The starting design is a nanobody with no confidently modelled way of sitting on its target, a PqqD family protein from Mucilaginibacter. Every structure and binding effect here is computed; none comes from measurement.

Target sequence: MEPFLLNVGKRTYKVIPSVTNQTTFSVINYSSFYTIARLTEGYWEIVEHRFGDHSIPLQEIGRHIEEHCKLS

Starting nanobody: EVQLVESGGGTVQPGGSLRLSCEVSGTTVSKYTTGWDRQAPGKQRELVATILSGGPRVYADSVKGRFAISRDKDKNTVYLEMNNLKPEDTAVYYCDVFGDGDGDDGAEASWGQGTQVTVSS

The predicted pose of the binder on its target:
Amino acid sequence: MEPFLLNVGKRTYKVIPSVTNQTTFSVINYSSFYTIARLTEGYWEIVEHRFGDHSIPLQEIGRHIEEHCKLS
Amino acid sequence: EVQLVESGGGTVQPGGSLRLSCEVSGTTVSKYTTGWDRQAPGKQRELVATILSGGPRVYADSVKGRFAISRDKDKNTVYLEMNNLKPEDTAVYYCDVFGDGDGDDGAEASWGQGTQVTVSS
């Protein structure tokens, strides 16, 4: 899966799927880098956060990833 | 409209160095998060380096200490300095630019055509 952009609310996120773990995604916003993981359908957690603001709409971002990548 | 022109690729021996350039037009590069991805033959595209709009830099673990990302506001250009190159760095390198969706240009990311980097003994 290639990297792609999501618009969630008024923010844009670059999403980079993990090459080795289909449940893990890197998410970059304007100021921060996150690693997020899908624990189960519709439920995501932040595994790692670097720089900037801790606050992102995590579950919304997760839902958009599920739709974009057609995860089941 | 935002346009990206990548250059600087080529063939080098292991241990060699290259500097990639990405000229950005249609916007001001310092307003955006900018970076480089790469794709080796038969593999998925992966993050190499990103410079966040606020200045912090992120590198893939495989390139830390060898690659350096920077940008030049006067030339509106993003650079990737690659040192101590290894065969596993062989890939097409793609520049990207994107914002947080709050600017006039929106989240216009371009993935250029890429520039080939080949590291062979």

Residues are numbered sequentially along each chain, not by an antibody scheme. Each trial mutates the template, meaning the best design so far. Mutations always belong to the binder.

Trial 1. State whether L52Q, S53Y and P56T in CDR2, with F98Y in CDR3, are favourable or unfavourable for binding.

Prediction: Unfavourable. The set adds polar groups and enlarges position 53, but the nanobody still finds no reliable pose, so contacts cannot explain the result. The starting design remains the template.

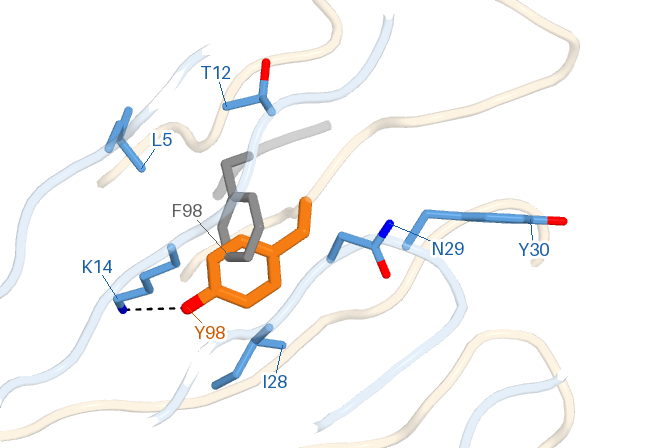
F98Y near target L5, T12 and K14, with the old side chain gray, the new one orange and target residues blue. Dashes in these pictures mark polar contacts in a single prediction; the discussion ignores those that don't recur across predictions.

Trial 2. Is the combination of T33V in CDR1, G54Y and P56N in CDR2, and G101P in CDR3 an upgrade?

Prediction: Yes, an upgrade. A defined pose appears. Binder V33, Y54 and P101 gather around Y30 in a target loop, with Y54 also touching target S31, while N56 rests against target F51. Valine and the two rings plausibly offer the target's tyrosine a good nonpolar surface, though no single mutation can be credited. All four enter the template.

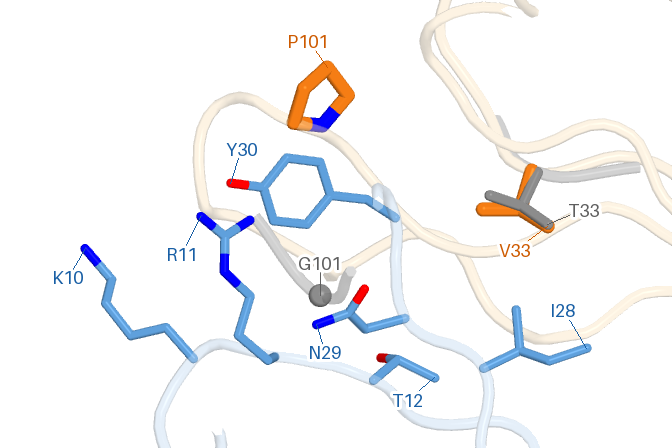
T33V and G101P, with target K10, I28, N29 and Y30.

Trial 3. In your view, is the CDR2 pair L52F and N56D a gain or a loss for binding?

Prediction: Seemingly a large loss. In the template, L52 nestles against target S31, S32 and F51, and N56 also meets F51. After mutation, the pose is no longer dependable. Phenylalanine may crowd the leucine's space, or aspartate's charge may be costly to bury beside an aromatic ring. Neither mutation is kept.

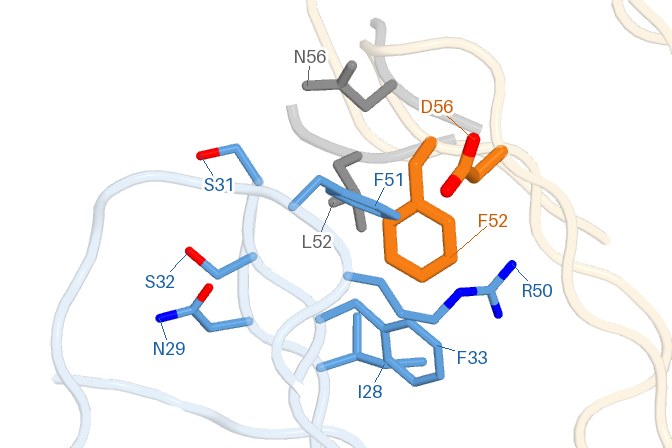
L52F and N56D, with target S31, S32 and F51.

Trial 4. Assume A109H is introduced in CDR3. Is binding expected to drop?

Prediction: Yes, it drops. Both alanine and histidine lie against L5, on a target strand. A larger, more polar ring may suit that leucine less well than a methyl group does, although the contact survives. A109 stays.

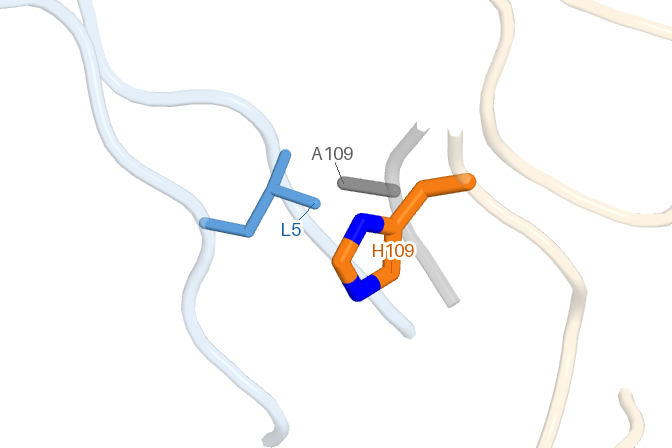
A109H beside target L5.

Trial 5. Does S53V in CDR2 represent an improvement in binding?

Prediction: Yes, an improvement. Serine touches target Y30 and makes both a backbone-to-backbone hydrogen bond and a side-chain hydrogen bond to its backbone. Valine gives up the side-chain bond but keeps the rest, and the pose shifts. Nonpolar contact with the tyrosine, or the new seating, may be worth more than the lost hydroxyl. V53 joins the template.

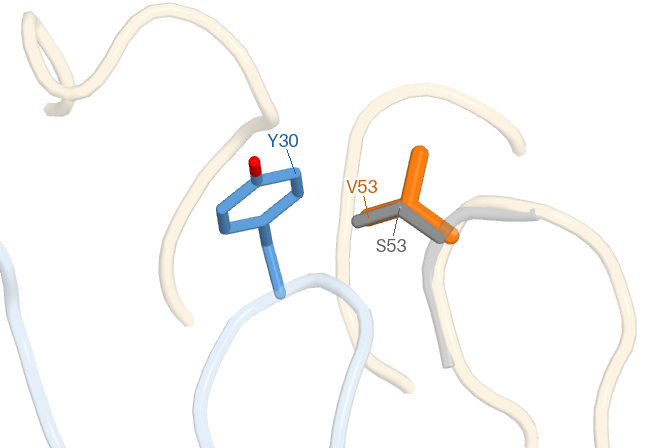
S53V beside target Y30.

Trial 6. Can D96E in CDR3 out-bind the template?

Prediction: No, it falls short. Aspartate forms a salt bridge with K14 on a target strand. The longer glutamate keeps the bridge and also lies against the lysine, while binder L52 picks up target I28. These added contacts do not explain the decline. The template is unchanged.

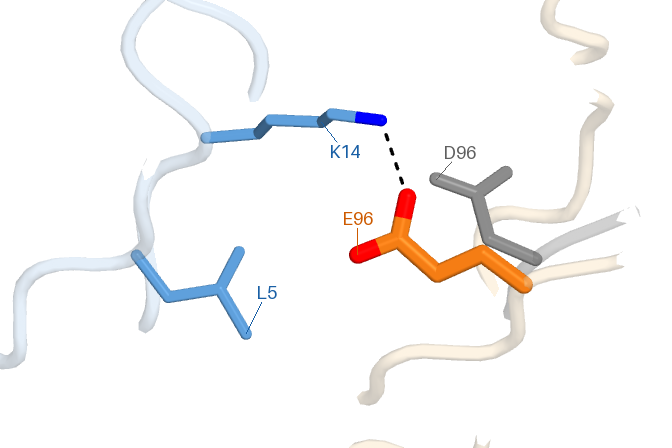
D96E with target L5 and K14.

Trial 7. State whether G99R with A109H, both in CDR3, is favourable or unfavourable for binding.

Prediction: Strongly unfavourable. Neither glycine nor arginine at 99 holds a steady contact, while H109 reaches target K14 as well as L5. Binder F98 gains target N29, and binder D100 settles against target T12, hydrogen bonding to its backbone. More contacts evidently need not mean a better fit, and they leave the size of this loss unexplained. The pair is dropped.

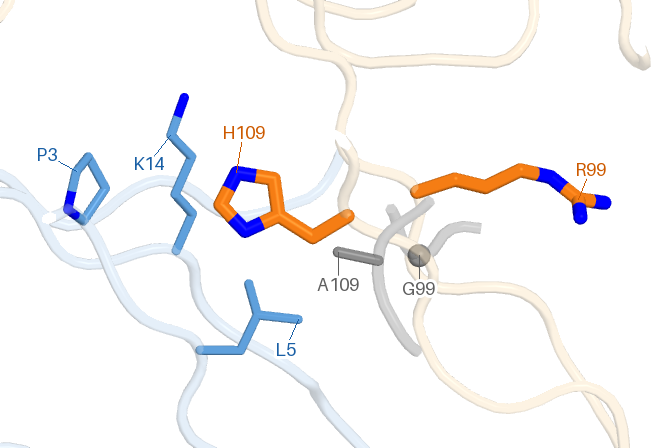
A109H and G99R, with target P3, L5 and K14.

Trial 8. Is A109H alone an upgrade, now that the template carries V53?

Prediction: No, a downgrade. Histidine again takes alanine's place against target L5. Binder framework residue Q44 gains a hydrogen bond to the backbone of target E2, but the repeated loss suggests that histidine fits poorly here. A109 is retained.

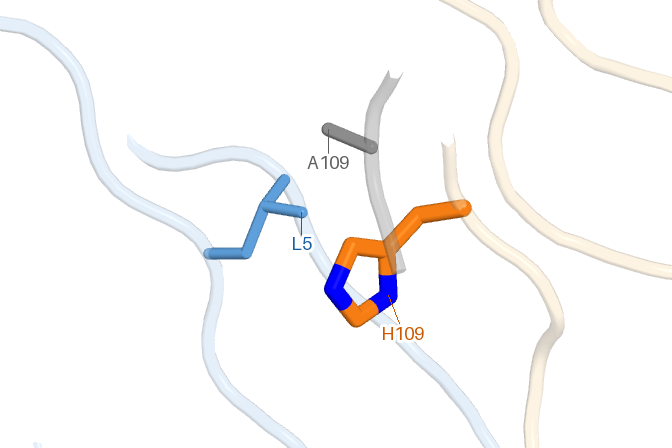
A109H against target L5.

Trial 9. Would you call T34S in CDR1 with D105L in CDR3 a gain or a loss for binding?

Prediction: Seemingly a gain. Neither position has a lasting contact with the target, before or after. Trimming a methyl group and replacing an acid with leucine might change how the loops settle, but the contacts offer no explanation. Both mutations are carried forward.

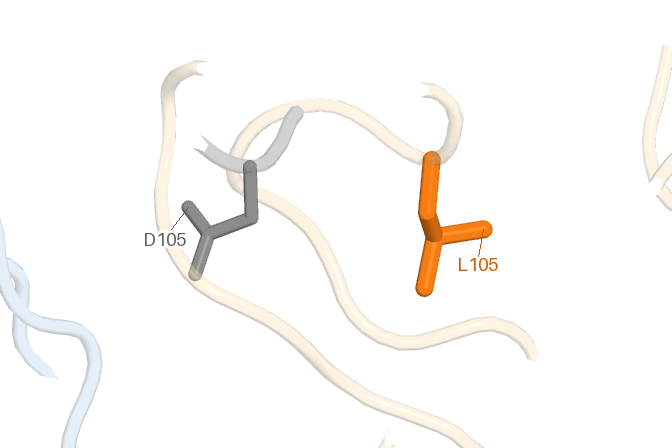
D105L, with the old binder laid onto the new pose and no target residue close enough to draw.

Trial 10. Assume G99R is introduced alone. Is binding expected to drop?

Prediction: No, it stays about level. In the current template, the G99 backbone hydrogen bonds to target T12, whereas arginine only grazes that residue. Its long, charged side chain finds no clear partner, and the template keeps glycine.

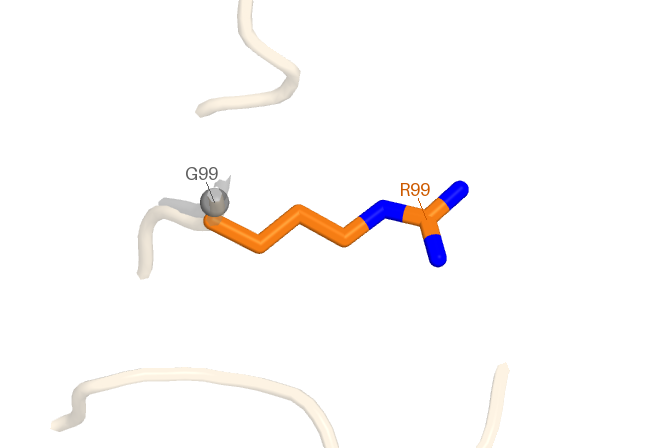
G99R, with no target residue close enough to draw.

Trial 11. Does D96E with A109H represent an improvement in binding?

Prediction: No, a large regression. Position 96 keeps its salt bridge to target K14, and position 109 still touches target L5. Binder L47 gains contact with K14, while binder F98 loses target I28. Each mutation was unfavourable alone on an earlier template, and together they may disturb the seating of CDR3. Neither is adopted.

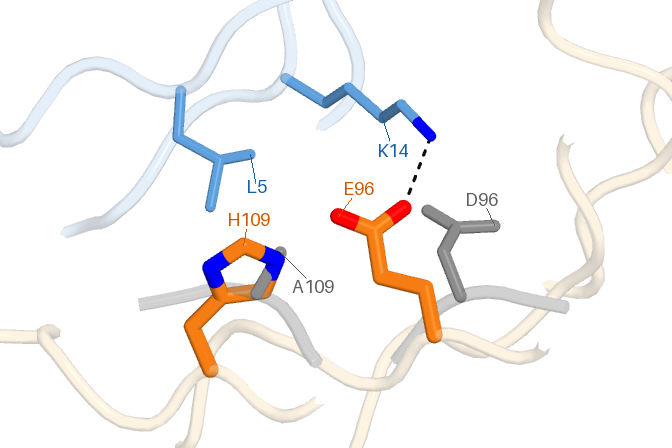
D96E and A109H, with target L5 and K14.

Trial 12. Can R57I in CDR2 out-bind the template?

Prediction: No, it roughly ties. Arginine and isoleucine alike only brush target R50 and F51. Exchanging a positive charge for a hydrophobic group probably matters little so near the edge of the interface. R57 stays.

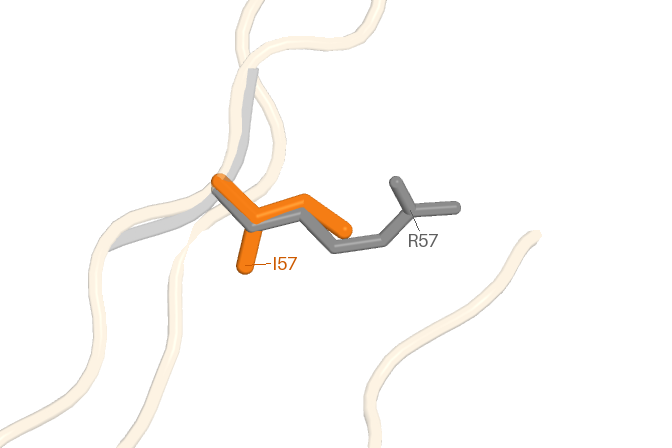
R57I, with no target residue near enough to be shown.

Trial 13. State whether V33P in CDR1 with V58L in CDR2 is favourable or unfavourable for binding.

Prediction: Strongly unfavourable. Proline keeps valine's contact with target Y30. Leucine at 58 extends from target F33 to I28 and F51 as well. Proline may strain CDR1, or leucine may overfill the hydrophobic patch; this trial cannot separate the two. Both valines remain.

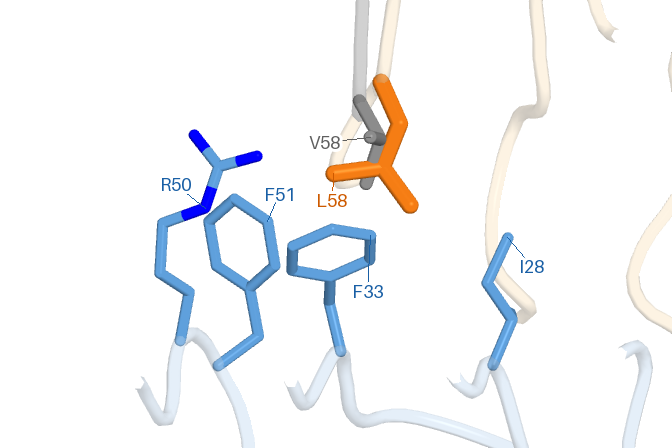
V58L with target I28, F33 and F51.

Trial 14. Is D96E with G99R an upgrade?

Prediction: Yes, an upgrade. E96 preserves the salt bridge to target K14, R99 preserves the backbone hydrogen bond to target T12, and binder framework residue W111 gains contact with target L5. Separately, D96E lost ground on an earlier template and G99R was neutral on this one. The benefit therefore seems to depend on context, perhaps because the pair lets the tryptophan settle against the leucine. Both enter the template.

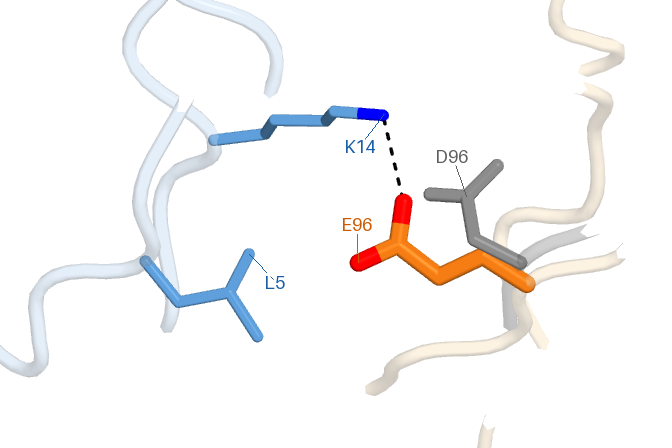
D96E beside target L5 and K14.

Trial 15. In your view, is restoring two original glycines, through Y54G in CDR2 and P101G in CDR3, a gain or a loss for binding?

Prediction: Seemingly a loss. Position 54 lets go of target Y30 and S31, and binder L52 loses target S32. P101, which by now rests on target K10, gives way to a backbone-to-backbone hydrogen bond with that residue. Other polar links appear too: binder R45 forms a salt bridge with target E2, while binder D100 and G103 hydrogen bond to target N29 and K10, respectively. These apparently cannot repay the lost packing or the added loop flexibility. Y54 and P101 stay.

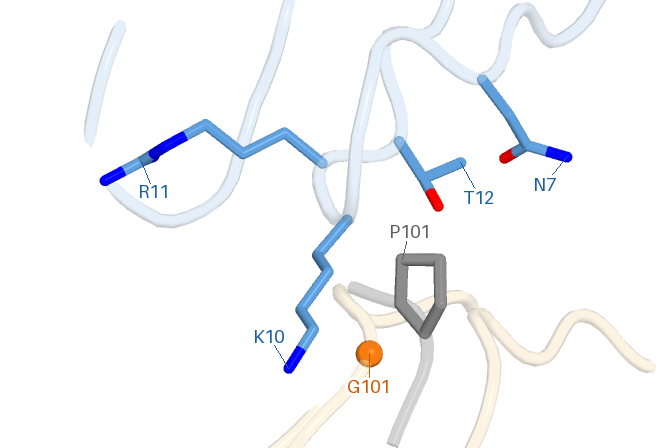
P101G with target N7, K10, R11 and T12.

Trial 16. Assume V33I in CDR1 and D100F in CDR3 are introduced. Is binding expected to drop?

Prediction: Yes, sharply. In the template, V33 touches target Y30, while D100 lies against target R11, forms a salt bridge with it and hydrogen bonds to the backbone of target T12. The variant has no trustworthy pose. Phenylalanine can make neither of those side-chain bonds, a likely cause, although isoleucine may also crowd Y30. The template stands.

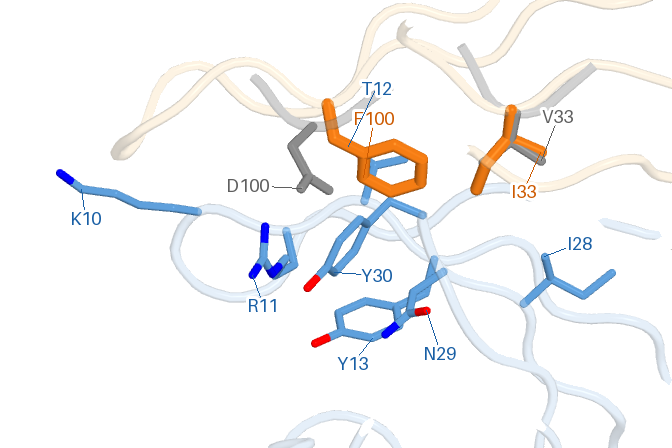
D100F and V33I, with the variant laid onto the earlier design's pose near target R11, T12 and Y30.

The best design overall comes from trial 14 and carries T33V, T34S, S53V, G54Y, P56N, D96E, G99R, G101P and D105L. It has a confidently modelled interface and is predicted to bind far better than the start.

Final nanobody: EVQLVESGGGTVQPGGSLRLSCEVSGTTVSKYVSGWDRQAPGKQRELVATILVYGNRVYADSVKGRFAISRDKDKNTVYLEMNNLKPEDTAVYYCEVFRDPDGDLGAEASWGQGTQVTVSS

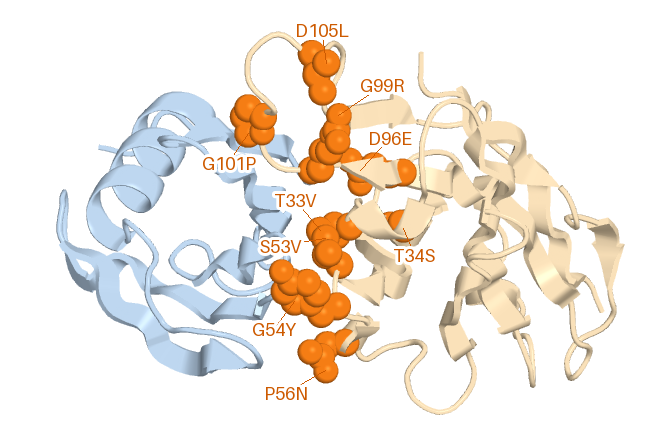
The final complex, with the target pale blue, the binder pale orange and side chains that differ from the start as orange spheres.

Around target Y30, the predictions favour nonpolar and aromatic side chains: binder V33, V53 and Y54, with a backbone hydrogen bond from position 53. Next to these, binder L52 and neutral N56 meet target F51, while T50 and V58 cover target I28 and F33.

Along the target's K10 to K14 stretch, they favour acids opposite the basic residues: binder D100 for R11, and D37 and E96 for K14. Glutamate at 96 is favoured only alongside R99, whose backbone bonds to target T12. Binder P101 rests on target K10, F98 spans target L5, T12 and K14, and W111 adds to the hydrophobic cover of L5. The framework also contributes, with L47 on target I16 and Q44 and R45 at the target's N terminus. Binder K64 sits near the like-charged target R50, an untested possible weakness.

The clearest thing to avoid is histidine at 109, where the predictions consistently prefer alanine. On evidence from paired mutations only, they also discourage extra bulk at 33, 52 or 58, proline at 33, an acid at 56, glycines at 54 and 101, and loss of the acid at 100.